# Nanobody interface replacements against a DUF6894 protein

An aspartate on a short loop marks the edge of the site, offering both its carboxylate and its backbone for hydrogen bonds beside a hydrophobic patch formed by strands and a helix. The target is a DUF6894 domain-containing protein from Methylobacteriaceae, and the binder is a nanobody (VHH).

Target sequence: MARYFFDIHDGADLRDEVGREIGDPLALRREALRVMTALMAAEAEDSQDSTLVLTVRNETGDGVMTIRLVCQIDDR

Starting nanobody: QLQLVESGGGLVQAGGSMRLSCAASGTYSFFLVGWHRQAPGKQRELVAKIGLSSPRYDDSVKGRFTISRDNTKNTVYLQMNSLKVEDTAVYYCAARSLWDPDIEYWGQGTQVTVSS

The predicted pose of the binder on its target:
């Protein structure tokens, strides 16, 4: 079990000051993807292009994972 | 468990200004916050939203309302300028937190009344 912090970047930084205990690397990846897809789904309600970048930090401040999701809408 | 508390509403004359606050109880970081309003006899509508992209506004409030956040206080603000009688409504904040993003939390609302 270790505590990880999910920072969101979208042109401005949203720093996670709370974090969450996560038991293993597979669980970390699963949780990171779950959070990112839910956040992107909420953003998509506006039907606009968006880019969402997650940086995962450990307790010592080291970045251990980065996830980028891009929603690009091409209307005809 | 998580609660959003709106404040700052009240009575104001047309042309005046008012600032609403939405504060989150607890230790969660909210990433996406929207201000909504519901006038008598009308459907609730989104007024302003701040989160993953630039702030977004309903056309009826562009240039008059500004949404901003203070992450050190876990609080989001709606600055309302040049208020009109048609802005009279109950204003609600709604938010999704980083760690419970599938859940949208709503405040109980704050009344804004704009008199002519």
């Amino acid at each position: 079990m270790a505590r990880y912090f999910f920072d969101i970047h979208d042109g401005a930084d949203l720093r996670d000051e709370v974090g969450r205990e996560i038991g293993d690397p597979l669980a970390l990846r699963r949780e990171a993807l779950r959070v990112m897809t839910a956040l992107m789904a909420a953003e998509a309600e506006d039907s606009q292009d968006s880019t969402l970048v997650l940086t995962v930090r450990n307790e010592t401040g080291d970045g251990v994972m980065t996830i980028r999701l891009v929603c690009q809408i091409d209307d005809r | 468990q998580l609660q959003l508390v709106e404040s700052g509403g009240g009575l104001v004359q047309a042309g005046g200004s008012m600032r609403l606050s939405c504060a989150a109880s607890g230790t969660y970081s909210f990433f996406l916050v929207g201000w909504h309003r519901q006038a008598p006899g009308k459907q609730r509508e989104l007024v302003a939203k701040i989160g993953l992209s630039s702030p977004r506004y309903d056309d009826s409030v562009k240039g008059r309302f500004t949404i901003s956040r203070d992450n050190t206080k876990n609080t989001v603000y709606l600055q309302m300028n040049s208020l009109k009688v048609e802005d009279t409504a109950v204003y609600y904040c709604a938010a999704r937190s980083l760690w419970d993003p599938d859940i949208e939390y709503w405040g109980q609302g704050t009344q804004v009344t704009v008199s002519s």

All structures and effects on binding are computed rather than measured, and reflect a prediction of how well each interface fits together. Residues are numbered sequentially along each chain, without an antibody numbering scheme. Each mutant is made from the parent, the best design so far, and replaced residues always belong to the binder.

## 1. S29E/L52N/S53K/D102K

Leu52 in CDR2 lies against target Asp10, Glu43 and the target's own Leu52, with backbone hydrogen bonds to the first two. Ser29, Ser53 and Asp102 only graze the target.

Predicted affinity falls, and the mutant cannot be placed reliably. Losing a hydrophobic side chain at 52 is a plausible cause, although three charges change with it.

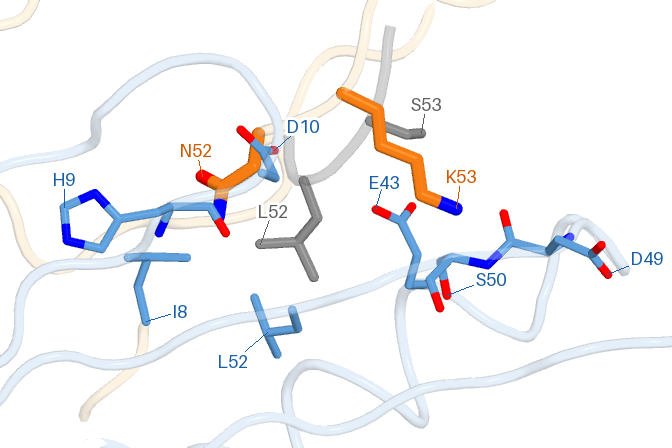
L52N and S53K laid onto the parent's pose near target Asp10 and Glu43, with old side chains gray, new ones orange and target residues blue. Throughout, dashed lines are the polar contacts of just the one model drawn; the text follows the consensus of the predictions, so the two can differ.

## 2. L52I

Leu52, between target Asp10 and Glu43, becomes its β-branched isomer. The replacement is predicted to be neutral, and the parent stays.

Ile52 keeps the backbone bond to target Asp10 but leaves Glu43 to lie along Ile8, His9 and Ala12 through Leu14. The contacts gained and lost may roughly cancel.

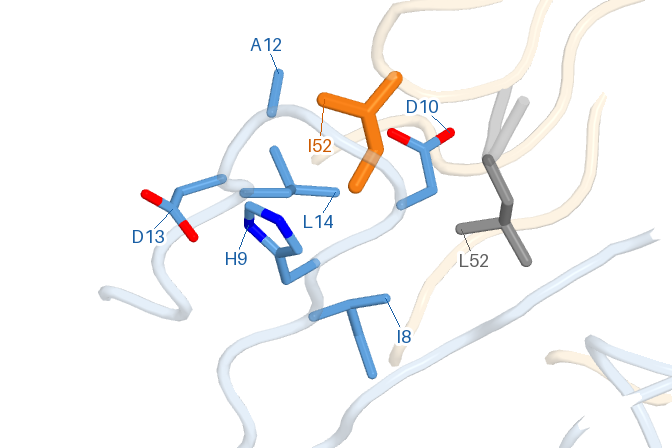
L52I near target Ile8, Asp10, Ala12 and Leu14, with the old binder laid onto the new pose.

## 3. F31L/L52K

Phe31 in CDR1 rests on target Leu14 and Leu39, while binder Leu52 spans target Asp10 and Glu43. Replacing both is predicted to diminish binding.

No dependable pose emerges. Lysine might seem suited to these acidic neighbours, but partly burying a charge is costly; the smaller side chain at 31 could also contribute.

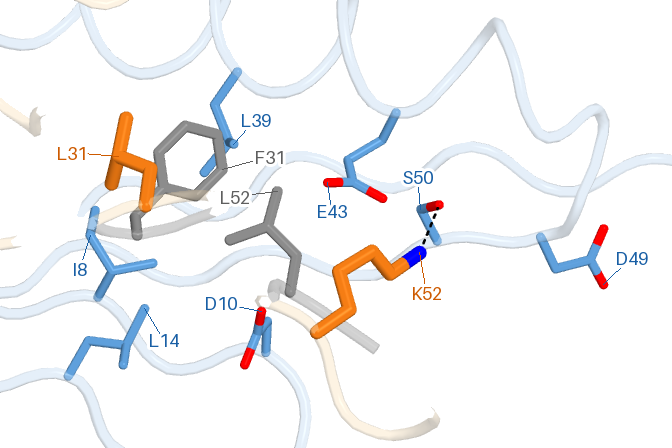
L52K and F31L with target Asp10, Leu14, Leu39 and Glu43.

## 4. G51H/S53H/R56L/L98R

Arg56 forms a salt bridge with target Asp46, and Leu98 in CDR3 contacts target Phe6, Ile8 and Asp16. Gly51 and Ser53 make only marginal contact. Predicted affinity is essentially unchanged, so nothing is carried forward.

Leu56 still touches target Asp46 without the salt bridge, and His51 hydrogen-bonds to that aspartate. His53 bonds to the target backbone at Asp10, as Arg98 does at Phe6, Leu14 and Arg15. These bonds may compensate for the missing ion pair.

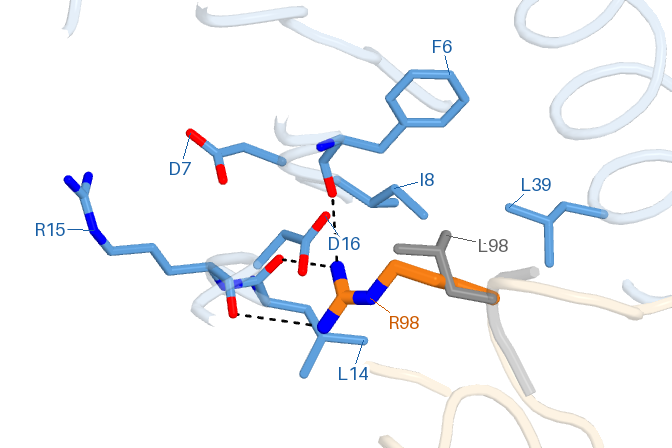
L98R with target Phe6, Ile8, Leu14, Arg15 and Asp16.

## 5. F31W/S53N

Phe31 sits on target Leu14 and Leu39, and Ser53 brushes target Glu43. The predicted effect of replacing them is neutral, leaving the parent in place.

Trp31 retains both leucine contacts and reaches target Glu43, which binder Leu52 releases; Asn53 skims target Asp10. There appears to be room for the larger ring but little reward for it.

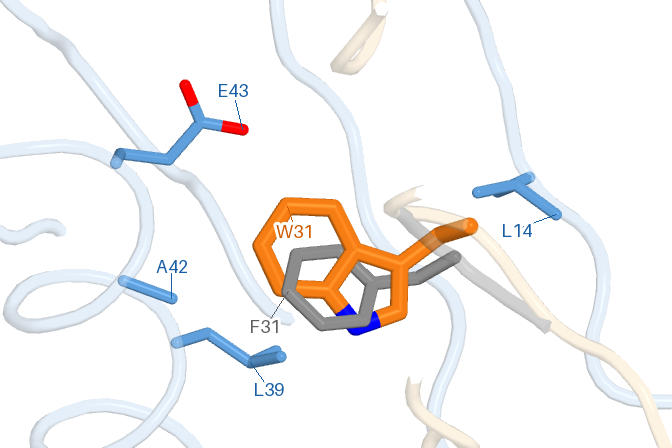
F31W with target Leu14, Leu39, Ala42 and Glu43.

## 6. S54N/W99Q

Ser54 has no stable partner. Trp99 in CDR3 covers target Phe6, Asp16, Gly19, Arg20 and Glu31, and makes hydrogen bonds to Asp16, Arg20 and Arg34. Predicted affinity rises sharply, and this mutant becomes the parent.

Asn54 bonds to the backbone of target Asp10, whereas Gln99 makes only glancing contacts. Binder Leu52 shifts from target Glu43 toward Ala12, and binder Ser29 meets target Leu14. The new bond may secure CDR2, or removing the bulky indole may let the binder seat better; the two cannot be separated here. Even a residue rich in contacts can be dispensable.

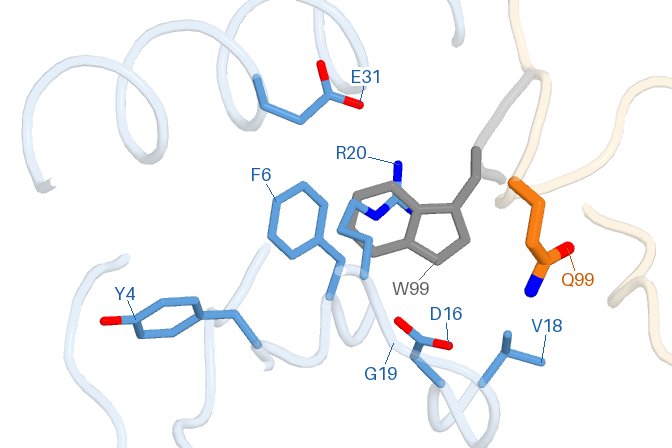
W99Q with target Phe6, Asp16, Val18, Arg20 and Glu31.

## 7. F30L/L32D/S53Y/R56K

In the new parent, Ser53 hydrogen-bonds to target Asp10, and Arg56 pairs with target Glu43 and Asp46. Leu32 rests on target Ala42, and Phe30 grazes target Leu14. This combination is predicted to be strongly deleterious.

Tyr53 lies on target Gly11 and Ala12, and neither it nor binder Leu52 bonds to target Asp10. Asp32 scarcely reaches target Ala42, Lys56 keeps only the Asp46 salt bridge of the two, and Leu30 stays peripheral. The lost loop bonds and a carboxylate facing a nonpolar spot are both likely costs.

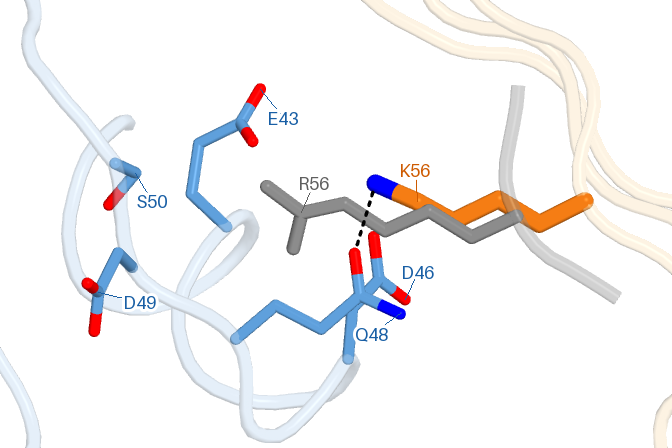
R56K with target Glu43, Asp46 and Gln48.

## 8. S29T/L32I/L52I/R96I

Ser29 touches target Leu14, while Leu32 and Arg96 meet target Ala42. Binder Leu52 now lies along target Ile8, Asp10 and Ala12 through Leu14. The replacements are predicted to boost binding, and all four are carried forward.

Thr29, Ile32 and Ile52 keep largely the same partners, while Ile96 makes little contact. The contacts do not clearly explain the gain. All four new residues are β-branched, which might restrict loop motion.

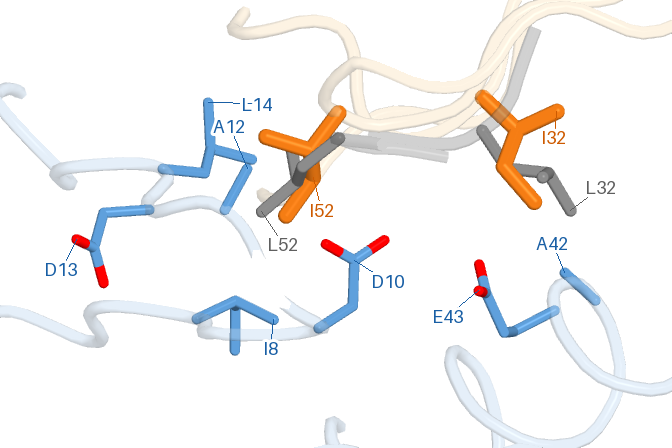
L52I and L32I with target Ile8, Asp10, Leu14 and Ala42.

## 9. F30I/F31L/V33A/P101V

Phe31 contacts the target's Leu39, Glu43 and Leu52, and Pro101 lies on target Val35, Ala38 and Leu39. Phe30 is marginal, and Val33 has no lasting contact. The predicted effect is positive, making this mutant the parent.

Leu31 settles on target Val35 and Leu39, and Val101 on target Arg34 and Val35; Ile30 and Ala33 add no contacts. Binder Ile32 gains target Ala38 and Leu39, although binder Lys49 loses its salt bridge to target Asp46. A closer aliphatic fit along the helix may outweigh that loss.

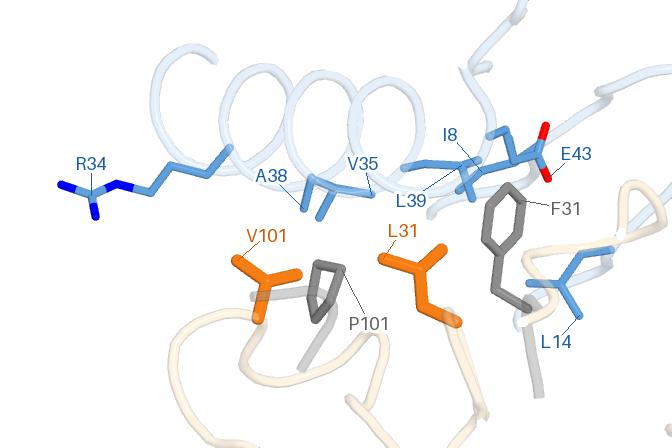
F31L and P101V with target Arg34, Val35, Ala38 and Leu39.

## 10. I52L/P55N/R56T/V101I

Ile52 nestles among target Ile8, Asp10, Ala12, Leu14 and Leu39. Arg56 now pairs with target Glu45, which Pro55 brushes, and Val101 meets target Arg34 and Val35. With these four replaced, predicted affinity falls.

Binder Leu52 and Ser53 lose their backbone bonds to target Asp10. Thr56 touches target Glu45 without a salt bridge, Asn55 has no steady partner, and Ile101 keeps valine's contacts. Weaker polar anchoring of CDR2 is a reasonable explanation.

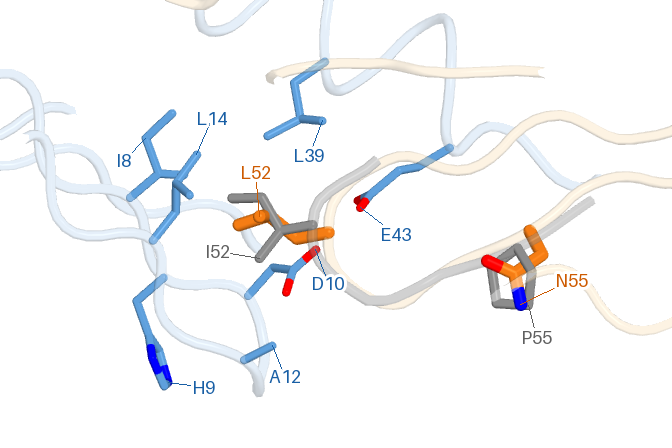
I52L and P55N with target Ile8, Asp10, Leu14 and Glu43.

## 11. I52L/N54G/R56T/L98I

Ile52 and Asn54 each hydrogen-bond to target Asp10 and Glu43, and Arg56 pairs with target Glu45. Leu98 rests on target Phe6, Asp16 and Val35. The mutant is predicted to be deleterious.

Ile98 preserves leucine's contacts, but Gly54 makes none, Thr56 cannot form the salt bridge, and binder Leu52 loses its bond to target Asp10. The cost therefore seems to lie mainly in CDR2.

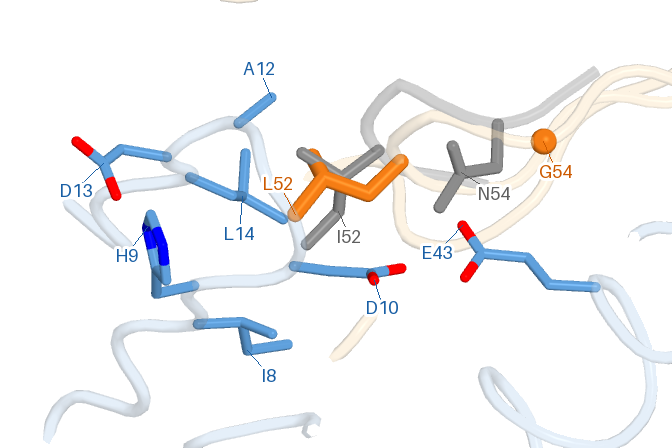
I52L and N54G with target Asp10, Ala12, Leu14 and Glu43.

## 12. I30L/I52Y/S53D/L98D

Ile52 and Ser53 hold the target's Asp10 loop, Leu98 contacts target Phe6, Asp16 and Val35, and Ile30 skims target Leu14. The predicted effect is strongly negative.

The complex has no trustworthy pose. In the parent's geometry, both new aspartates would face target aspartates and tyrosine could crowd the space at 52, suggesting repulsion and poor fit.

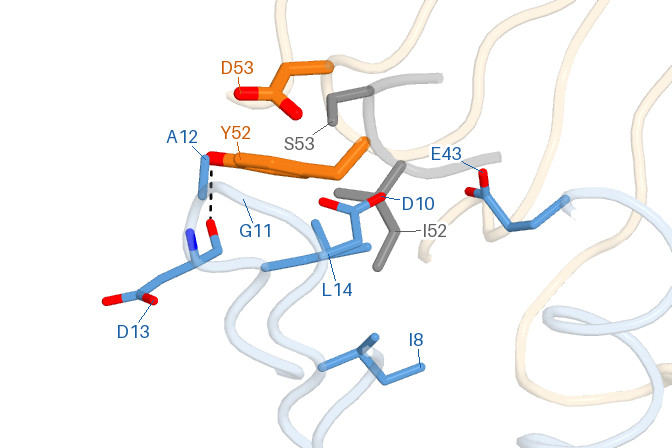
I52Y and S53D with target Ile8, Asp10, Ala12 and Glu43.

## 13. I52L

Only Ile52 changes here; it contacts target Ile8, Asp10, Ala12, Leu14 and Leu39. Leucine is predicted to diminish binding.

The side chain keeps all these neighbours, yet the backbone bonds from binder positions 52 and 53 to target Asp10 disappear. Isoleucine's branching probably helps position the CDR2 backbone. This replacement may also account for part of the losses in mutants 10 and 11. Because the isomers perform alike in mutant 2, the preference appears to depend on the surrounding interface.

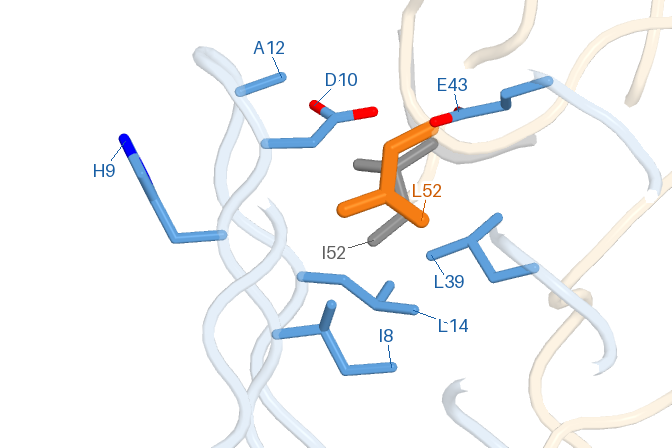
I52L with target Ile8, Asp10, Ala12, Leu14 and Leu39.

## 14. Y28E

Tyr28 in CDR1 makes faint contact with target Val18. Predicted affinity rises with glutamate, and the replacement is carried forward.

Glu28 has no stable target partner, so the contacts leave this gain unexplained.

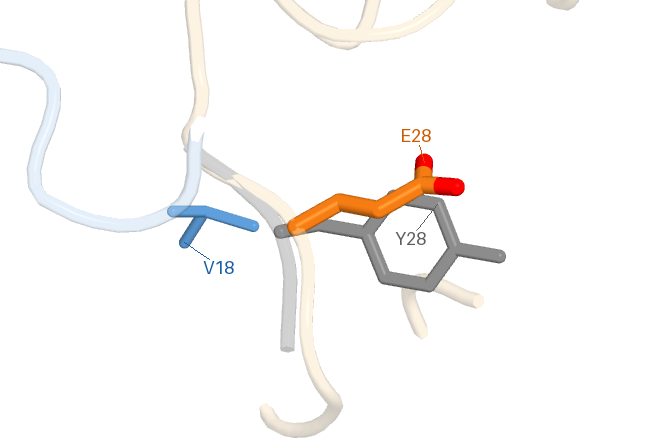
Y28E with target Val18.

## 15. L98F

Leu98 lies against target Phe6, Asp16 and Val35, with a backbone bond to target Arg20. With phenylalanine, predicted affinity falls steeply.

The ring gains target Ile8 and Leu14 but leaves Asp16. Meanwhile binder Thr29 loses target Leu14, and binder Gln99 loses its bond to target Asp16 and its contact with Val18. The rigid ring seems to gain contacts at its neighbours' expense. Shape may matter more than size, since flexible arginine is tolerated within mutant 4.

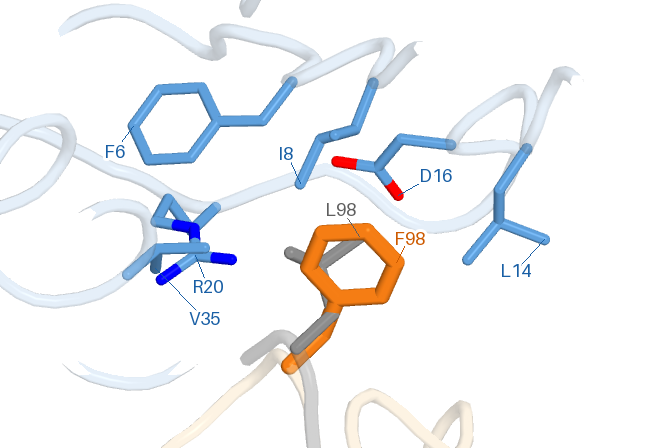
L98F with target Phe6, Ile8, Leu14, Asp16 and Val35.

## 16. G51A/I52L/N54S/E104T

Ile52 and Asn54 both bond to target Asp10 and Glu43, which Gly51 only grazes; Glu104 has no steady contact. The predicted effect is negative, and the parent is retained.

Ala51 and Ser54 touch target Glu43, and Thr104 remains uninvolved. The hydrogen bonds from binder positions 52 and 54 vanish, as does the backbone bond from Ser53 to target Asp10. A looser hold on the loop is the likely cause, and I52L alone is already unfavourable in mutant 13.

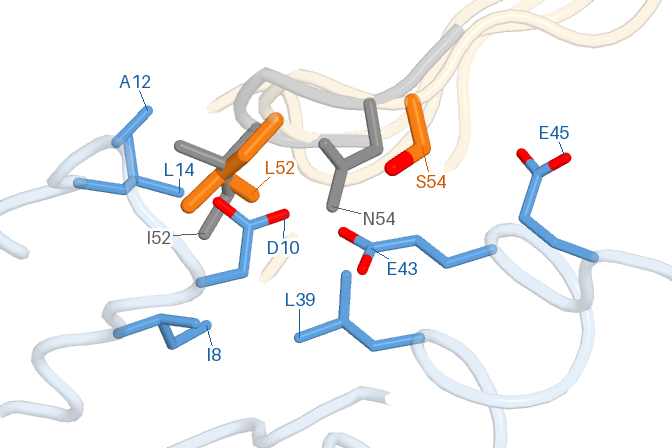
I52L and N54S with target Ile8, Asp10, Leu14 and Glu43.

## The best design and what the target wants

Mutant 14 is the best overall, with a confidently modelled interface and predicted binding far better than that of the starting nanobody. It carries Y28E/S29T/F30I/F31L/L32I/V33A/L52I/S54N/R96I/W99Q/P101V.

Final nanobody: QLQLVESGGGLVQAGGSMRLSCAASGTETILIAGWHRQAPGKQRELVAKIGISNPRYDDSVKGRFTISRDNTKNTVYLQMNSLKVEDTAVYYCAAISLQDVDIEYWGQGTQVTVSS

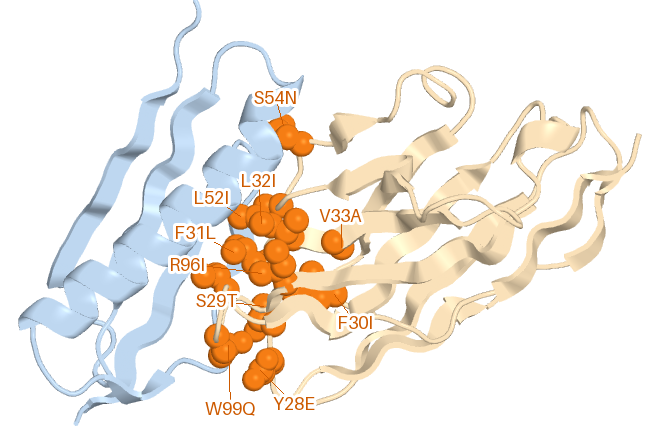
The final complex, with the target pale blue, the binder pale orange and side chains that differ from the start shown as orange spheres.

The predictions favor a CDR2 that holds the target's Asp10 loop through hydrogen bonds. Isoleucine at 52 fits among target Ile8, Ala12, Leu14 and Leu39, while the small polar Ser53 and Asn54 bond to the loop. Binder Arg56 adds a salt bridge to target Glu45, although its contribution is never isolated.

Along the target helix from Val35 to Ala42, the favored designs place aliphatic side chains at binder positions 31, 32 and 101. In CDR3, leucine at 98 meets target Phe6 and Val35, glutamine at 99 bonds to target Asp16 and Arg20, and aspartate at 102 pairs with target Arg34. Glutamate is preferred to tyrosine at 28 for no evident structural reason.

In this interface, the predictions argue most directly against phenylalanine at 98 and leucine at 52. Less certainly, because the evidence comes from combined replacements, they also disfavor polar or aromatic residues at 52, shortening Asn54, and aspartate at 32, 53 or 98.